Scientist: The target is the ATP-dependent Clp protease proteolytic subunit from Actinomycetes, and the binder is a nanobody, with each chain numbered sequentially from its first residue.
Target sequence: MATVDPAAQDNYIYNRLLKERIIWLGSEVRDENANAICSQLLLLSAENPEKDIYLYINSPGGSVTAGMAIYDTMQFIPNDVVTVATGLAASMGQFLLSSGTKGKRYATPNARILMHQPPAASAARPPISRSRPS
Starting nanobody sequence: EVQLVESGGGLVQPGGSLRLSCAASGRTDSTIMDGWFRQAPGKGRELVASILWINGSTYYPDSVEGRFTISRDNAKRMVYLQMNSLRAEDTAVYYCAAVDLSGSSPSFSYWGQGTQVTVSS

Co-folded model of the target and the binder:
């Protein structure tokens, strides 16, 4: 019997999400969570290279170097990566949202997507939301 | 702020059925999981069902698998727990809960007041 108390709740939720191939970016992008996310991407890819992996994003952004590690891993693996913005996808969070597989980039109805100006390159088009019409 | 209100509890004979309802208001896009917990007297809270928003995937512990079903109706902002083949050990206060994504980790942060289910022998 699975019993969830407050102390064990986080492990249950994260494990439940990962079993459904859902990776959660719910905070500022930092080296520590980027390393965890990259490891989860690689693990899920190794378990099944043909099934989609879901990256849920609620993030104000953060470290560019950390974010590029996630981006490079998303591009490296053969899987489609479905990106879903909820709450906030800003700066590096918006970049990662737009880095999902074409046609598989979504936002929930109340998500806010905020783009910072690119520092030196021609601006890409703003991220395309693929959420259901509301 | 998310507010959850349970209804549908009551007294039922062993082998009977009940359907619990959870009305949600103030729900934001950050809710990714709904769940039902129960708490019998003198015991801790126990998860008895959960459902993910993204794909509708459900989870049940062995003690209720095959007897309980969680479902949701997004248009009505409702989450349900259908309880069949009820047993005396199912007697508890039942709570609906929602996972909050606003912190650094997901958690069941929103809870209803609870509804009593009593299975009389």
């Amino acid at each position: 019997m699975a019993t969830v108390d407050p102390a064990a709740q986080d492990n249950y939720i994260y494990n439940r999400l990962l079993k459904e191939r859902i990776i959660w970016l719910g905070s500022e992008v930092r080296d520590e969570n980027a390393n965890a996310i990259c490891s989860q991407l690689l693990l899920l890819s190794a378990e099944n290279p043909e099934k989609d992996i879901y990256l849920y994003i609620n993030s104000p952004g953060g470290s560019v170097t950390a974010g590029m590690a996630i981006y490079d891993t998303m591009q490296f693996i053969p899987n489609d990566v479905v990106t879903v913005a909820t709450g906030l996808a800003a700066s590096m969070g918006q970049f990662l949202l737009s880095s999902g597989t074409k046609g598989k980039r979504y936002a929930t109805p109340n998500a806010r997507i905020l783009m910072h100006q690119p520092p030196a390159a021609s601006a890409a088009r703003p991220p395309i939301s693929r959420s259901r019409p509301s | 702020e998310v507010q959850l209100v349970e209804s549908g509890g009551g007294l039922v004979q062993p082998g009977g059925s009940l359907r619990l309802s959870c009305a949600a208001s103030g729900r934001t896009d950050s809710t990714i999981m709904d769940g039902w917990f129960r708490q019998a007297p003198g015991k801790g809270r126990e998860l008895v069902a959960s459902i993910l928003w993204i794909n509708g995937s459900t989870y049940y512990p062995d003690s209720v698998e095959g007897r309980f079903t969680i479902s949701r109706d997004n248009a009505k902002r409702m989450v349900y727990l259908q309880m069949n083949s009820l047993r005396a050990e199912d007697t508890a206060v039942y709570y609906c809960a929602a996972v909050d994504l606003s912190g650094s980790s997901p958690s069941f942060s929103y809870w209803g007041q609870g509804t009593q289910v009593t299975v009389s022998s």

Colleague: Every structure and binding effect discussed here is computed from structure predictions; none is measured.

Scientist: The first candidate is D29Q+L52V+V99A+F108Y, with one edit in CDR1, one in CDR2 and two in CDR3. How does it fare?

Colleague: It is predicted to be harmful, so the starting design remains the working design. Before the edits, binder Asp29 hydrogen-bonds through its side chain to the target's Thr108 and to the backbone of Asn110 and Ala111. Leu52 lies against the target's Arg16 and Glu20, Val99 against Ile13, and Phe108 against Gln9 and Ile13. The candidate has no reliably predicted pose, so its new contacts are unknown. V99A and L52V both trim greasy side chains, which may weaken the packing, but four edits arrive together and none can be singled out.

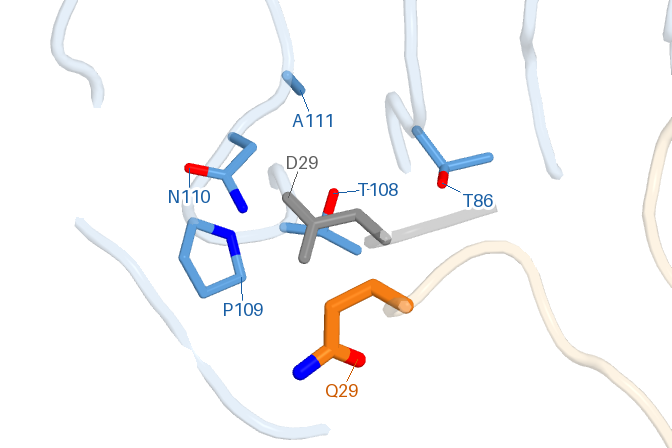
Close-up of D29Q, with the old side chain in gray, the new one in orange and the target's Thr86, Thr108, Pro109, Asn110 and Ala111 in blue. These views use one predicted model apiece and draw its polar contacts as dashes; a bond that most other predictions lack is treated as absent in the text.

Scientist: Next is D29S+I32F+I54V+S57A, split between CDR1 and CDR2. What happens?

Colleague: This one is predicted to be damaging, and the working design doesn't change. Ile32 starts out packed on the target's Leu17 and Trp24, and Ile54 on Ile22, Tyr54 and Tyr56. Ser57 hydrogen-bonds to Arg16 and Glu20. Again the modelled pose is too uncertain to show what replaces these contacts. Alanine has no hydroxyl, so S57A can't keep the serine side chain's hydrogen bonds; that is a plausible part of the loss, not a proven one.

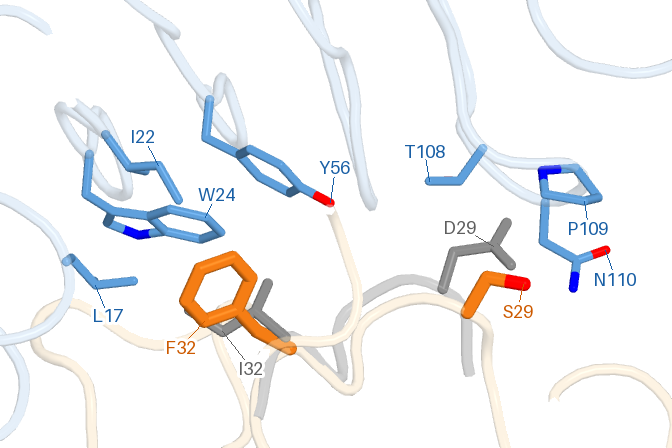
Close-up of D29S and I32F, laid onto the earlier design's pose, with the target's Leu17, Ile22, Trp24, Tyr56, Thr108, Pro109 and Asn110.

Scientist: Then M33L+N55H+S57R+S109R, which touches all three CDRs. Is it any better?

Colleague: No, it is predicted to be harmful, and the working design is kept. Met33 packs on the target's Arg16, Asn55 hydrogen-bonds to Glu20, and Ser57 bonds to both of those residues. Ser109 has no steady contact to lose. S57R puts a positive charge where the serine meets the target's positive Arg16, so repulsion may contribute. With no dependable pose and three other edits, that stays an inference.

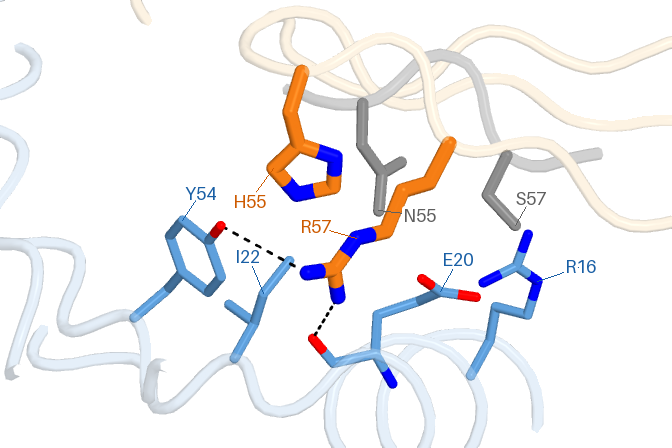
Close-up of S57R and N55H, with the target's Arg16, Glu20, Ile22 and Tyr54.

Scientist: The fourth candidate, D29N+G103V+S107D+F108I, has one edit in CDR1 and three in CDR3. What do the predictions say?

Colleague: They say damaging, so the starting design still stands. Asp29 has the hydrogen bonds already described, and Phe108 packs on the target's Gln9 and Ile13, while its backbone bonds to Gln9. Gly103 and Ser107 make only slight contact. F108I removes an aromatic ring, which may cost packing surface. The pose is unreliable, however, and the edits can't be separated.

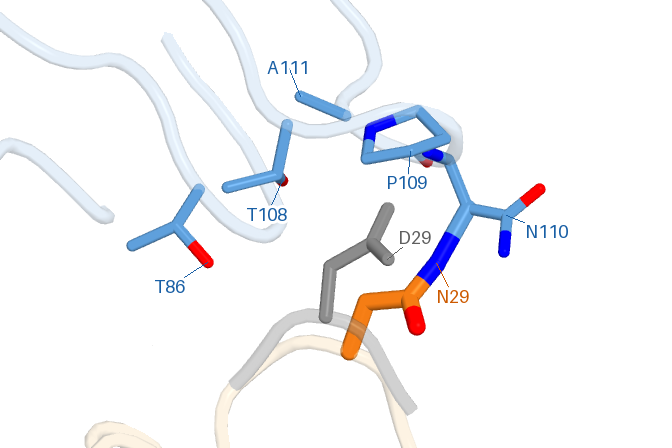
Close-up of D29N, with the target's Thr86, Thr108, Pro109, Asn110 and Ala111.

Scientist: S30H+S57Q is a smaller set, one edit in CDR1 and one in CDR2. Does it hold up?

Colleague: It is predicted to be harmful, and nothing is carried forward. Ser30 only grazes the target's Thr86, whereas Ser57 bonds to Arg16 and Glu20 through its side chain and to Arg16 through its backbone. Glutamine is also polar but longer, so it may not fit the serine's place between those two charged residues. No trustworthy pose is available to confirm that, and S30H could share the blame.

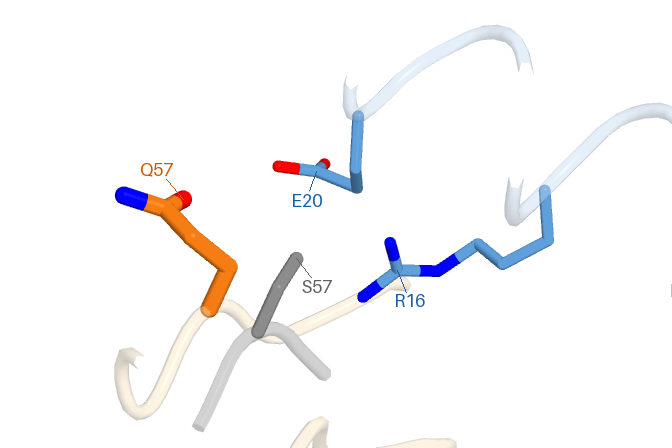
Close-up of S57Q, with the target's Arg16 and Glu20.

Scientist: Now two CDR3 edits, L101R+P106L. One swaps a greasy side chain for a charged one. What is the effect?

Colleague: The pair is predicted to be advantageous by a large margin, and it becomes the working design. Leu101 packs on the target's Trp24. Arg101 keeps that contact, adds packing on Thr86, and gains hydrogen bonds to Thr86 and, through its backbone, to Asn58. Pro106 packs on Ile13 and Tyr14; Leu106 keeps both, reaches Trp24 and adds a backbone hydrogen bond to Tyr14. Some of Asp29's contacts disappear, including those with Asn110. A long side chain that is both polar and able to pack seems to suit position 101, though the two edits aren't tested apart.

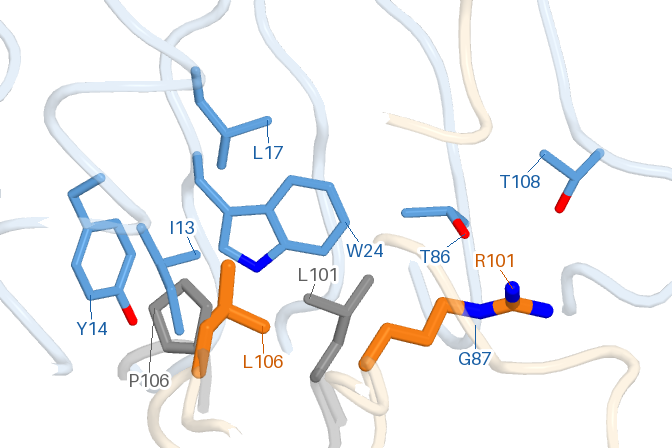
Close-up of P106L and L101R, with the target's Ile13, Tyr14, Leu17, Trp24, Thr86, Gly87 and Thr108.

Scientist: On that background comes M33W+L52V+I54L+F108Y. How does it compare?

Colleague: It is predicted to be strongly harmful, so L101R+P106L stays in place alone. Met33 now packs on the target's Ile13 and Arg16, Leu52 on Leu17 and Glu20, Ile54 on Ile22 and Tyr56, and Phe108 on Gln9, Tyr12 and Ile13. Tryptophan is much bulkier than methionine and may crowd this surface. The variant's pose is not dependable, so the damage can't be assigned to any one edit.

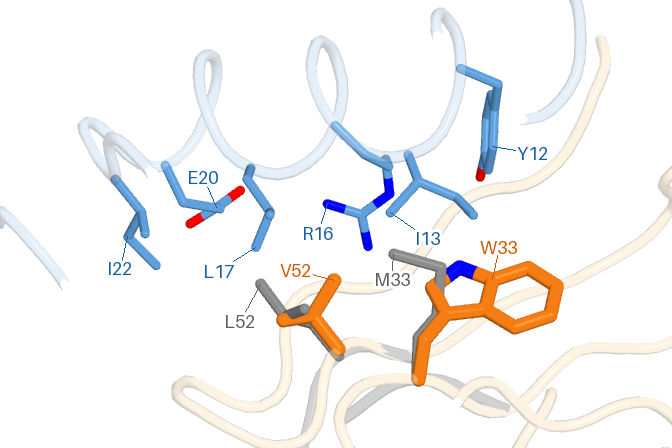
Close-up of M33W and L52V, laid onto the earlier design's pose, with the target's Tyr12, Ile13, Arg16, Leu17, Glu20 and Ile22.

Scientist: The next candidate is S57P+Y59K+L106T+F108W, two edits in CDR2 and two in CDR3. What comes of it?

Colleague: It is predicted to be severely damaging, and the working design is unchanged. Leu106 packs on the target's Ile13, Tyr14 and Trp24, and Tyr59 packs on Tyr12 and Arg16. Threonine is smaller and more polar than leucine, so L106T probably gives up greasy contact, while Y59K brings a positive charge towards Arg16. Either could matter, as could the other two edits; the modelled pose is too unsure to tell.

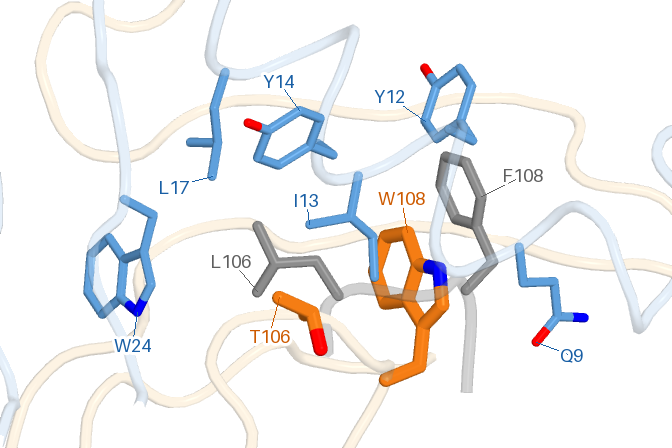
Close-up of L106T and F108W, with the target's Gln9, Tyr12, Ile13, Tyr14, Leu17 and Trp24.

Scientist: Y59R+G103T+S107K+F108H puts two positive side chains into the binder. Does the target accept them?

Colleague: Not in this combination: it is predicted to be harmful by a wide margin, and the working design holds. Tyr59 lies against the target's Arg16, so an arginine there may be repelled. Phe108 packs on Gln9, Tyr12 and Ile13, while Gly103 and Ser107 have only passing contact. No confident pose emerges, which leaves each edit's share open.

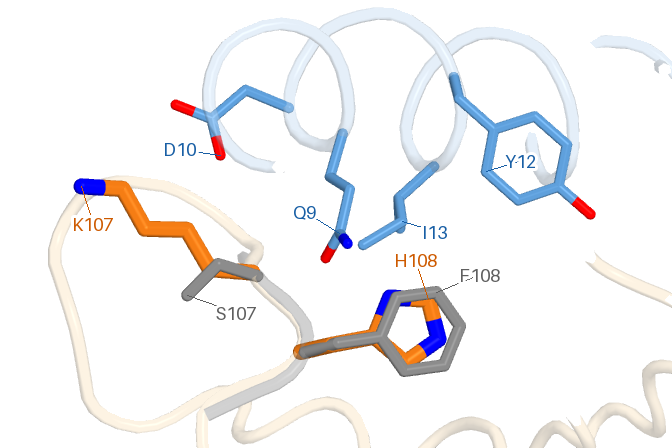
Close-up of F108H and S107K, with the target's Gln9, Asp10, Tyr12 and Ile13.

Scientist: S50D is a single edit in CDR2, adding a negative charge. What does it do?

Colleague: It is predicted to be helpful, and it joins the working design. Ser50 hydrogen-bonds to the target's Tyr12 and Arg16. Asp50 keeps the bond to Tyr12 and forms a salt bridge with Arg16, and it packs on Arg16 too. Opposite charges meeting is the likely reason, and because the edit stands alone, the predicted gain belongs to it. Tyr59 loses its packing on Tyr12, evidently at an affordable cost.

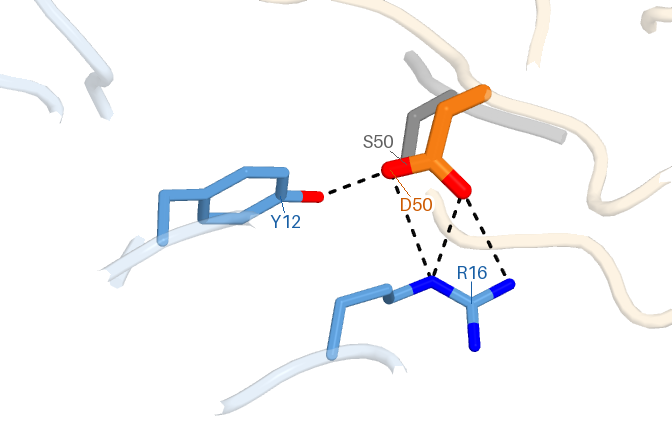
Close-up of S50D, with the target's Tyr12 and Arg16.

Scientist: And Y59Q, also alone and also in CDR2?

Colleague: It is predicted to be tolerated, with about the same result, so it isn't carried forward. Tyr59 hydrogen-bonds to the backbone of the target's Met1 and packs on Met1 and Arg16. Gln59 keeps only the Arg16 packing. Elsewhere, Asp50 gains packing on Tyr12 while Phe108 loses it. The Met1 contacts therefore seem to add little.

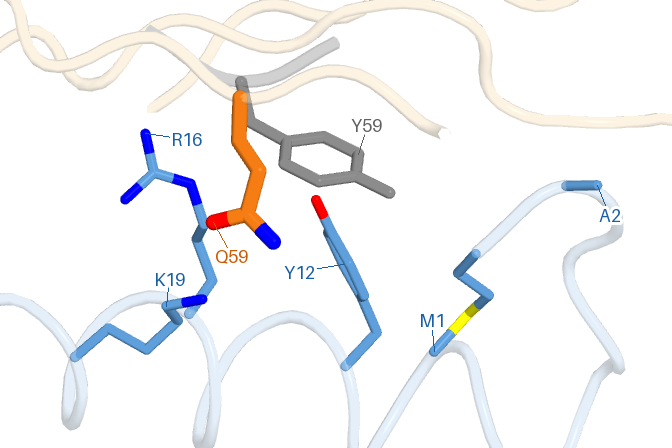
Close-up of Y59Q, with the target's Met1, Ala2, Tyr12, Arg16 and Lys19.

Scientist: D29N+S105T makes two mild swaps, in CDR1 and CDR3. Do they register?

Colleague: Hardly: the pair is predicted to be harmless, and the working design stays as it is. Asp29 by this point has one hydrogen bond, to the target's Asn110, and Asn29 merely brushes that residue. Position 105 has only light contact with Tyr14 before and after. In this background, the Asp29 bond looks dispensable.

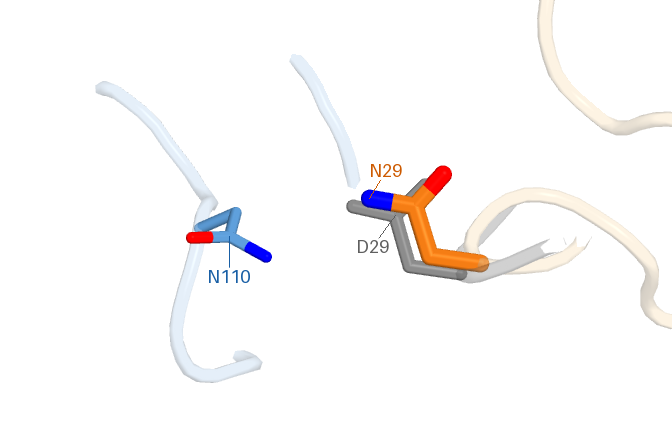
Close-up of D29N, with the target's Asn110.

Scientist: S57Q+S104E+S107M+F108Y returns to two familiar positions. What is the result this time?

Colleague: It is predicted to be damaging, and it is set aside. Here the pose is clear enough to compare. Gln57 keeps the backbone hydrogen bond to the target's Arg16 and the packing on Glu20, but loses the serine side chain's bonds to both. Tyr108 packs only on Ile13, where Phe108 also covers Gln9 and Tyr12. Contacts at 104 and 107 stay slight. The losses at 57 and 108 fit the result, without showing which weighs more.

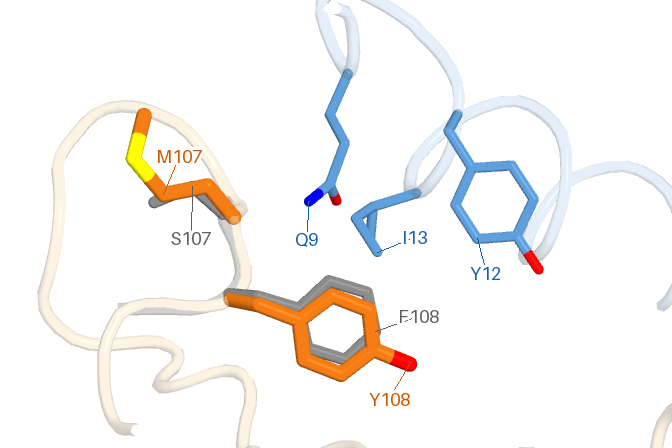
Close-up of F108Y and S107M, with the target's Gln9, Tyr12 and Ile13.

Scientist: D29E+D50G+R101N+F108V changes both Asp50 and Arg101. How does that go?

Colleague: It is predicted to be harmful, and the effect is large; the working design keeps both residues. Asp50 holds the salt bridge with the target's Arg16, and glycine has no side chain to replace it. Arg101 packs on Trp24 and Thr86 and hydrogen-bonds to Thr86 and Asn58; asparagine is shorter and uncharged. Losing those interactions probably hurts, but the pose is unreliable and the four edits are inseparable.

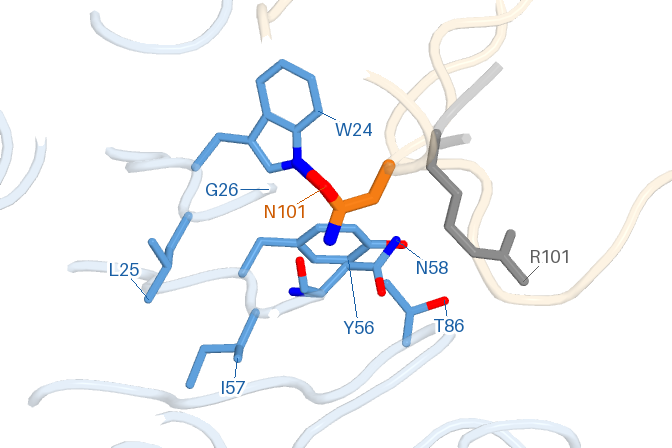
Close-up of R101N, with the target's Trp24, Leu25, Gly26, Tyr56, Ile57, Asn58 and Thr86.

Scientist: W53V+I54A+Y59Q+S107R has three edits in CDR2 and one in CDR3. Where does it land?

Colleague: It is predicted to be advantageous, and all four edits enter the working design. The contacts don't explain why. Trp53 has no steady contact, and neither does Val53. Ala54 only skims the target's Ile22 and Tyr56, where Ile54 packs on them. Gln59 again keeps just Arg16, and position 107 still has slight contact with Ile13. Arg101 gains packing on Gly87 but loses its hydrogen bond to Thr86. Y59Q alone is neutral, so the gain probably needs the other edits, in some unknown share.

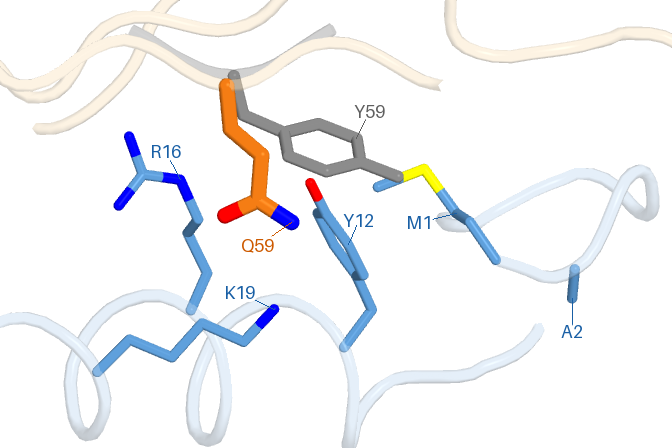
Close-up of Y59Q, with the target's Met1, Ala2, Tyr12, Arg16 and Lys19.

Scientist: Which design ends up best overall?

Colleague: This last one, predicted to be far better than the start. It carries S50D, W53V, I54A, Y59Q, L101R, P106L and S107R.
Final nanobody sequence: EVQLVESGGGLVQPGGSLRLSCAASGRTDSTIMDGWFRQAPGKGRELVADILVANGSTQYPDSVEGRFTISRDNAKRMVYLQMNSLRAEDTAVYYCAAVDRSGSSLRFSYWGQGTQVTVSS

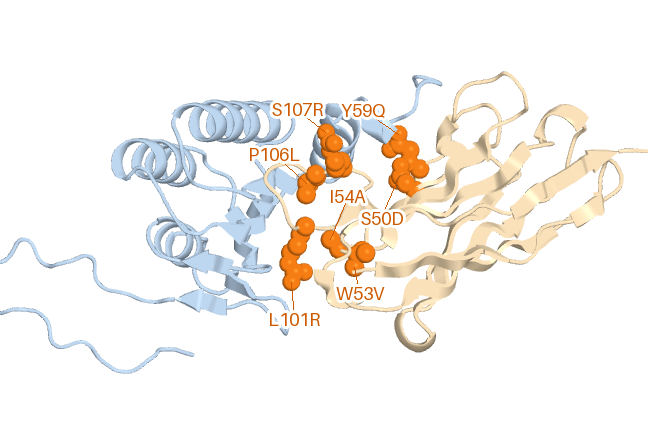
The whole final complex, with the target in pale blue, the binder in pale orange and the side chains that differ from the start as orange spheres.

Scientist: So what does this target want from a binder?

Colleague: The predictions favor a negative side chain at position 50, facing the target's Arg16; that is the clearest lesson, because S50D is tested alone. They also favor Arg101 with Leu106, as a pair, around Trp24, Tyr14 and Ile13.

Scientist: And which positions are best left alone?

Colleague: Ser57, small and polar, sits between Arg16 and Glu20, and every candidate that replaces it is predicted to be worse. The same holds for Phe108, whose aromatic ring packs near Ile13; even tyrosine and tryptophan appear only in losing sets. Met33 and Leu52, both greasy, show the same pattern. None of these four is tested alone, so that is caution, not proof.

Scientist: Where is there room to move?

Colleague: Position 59 accepts glutamine, but lysine and arginine there appear only in harmful sets, and a positive charge near Arg16 is best avoided. Asp29 can become asparagine in the later design. Position 54 may shrink to alanine, at least alongside its companion edits.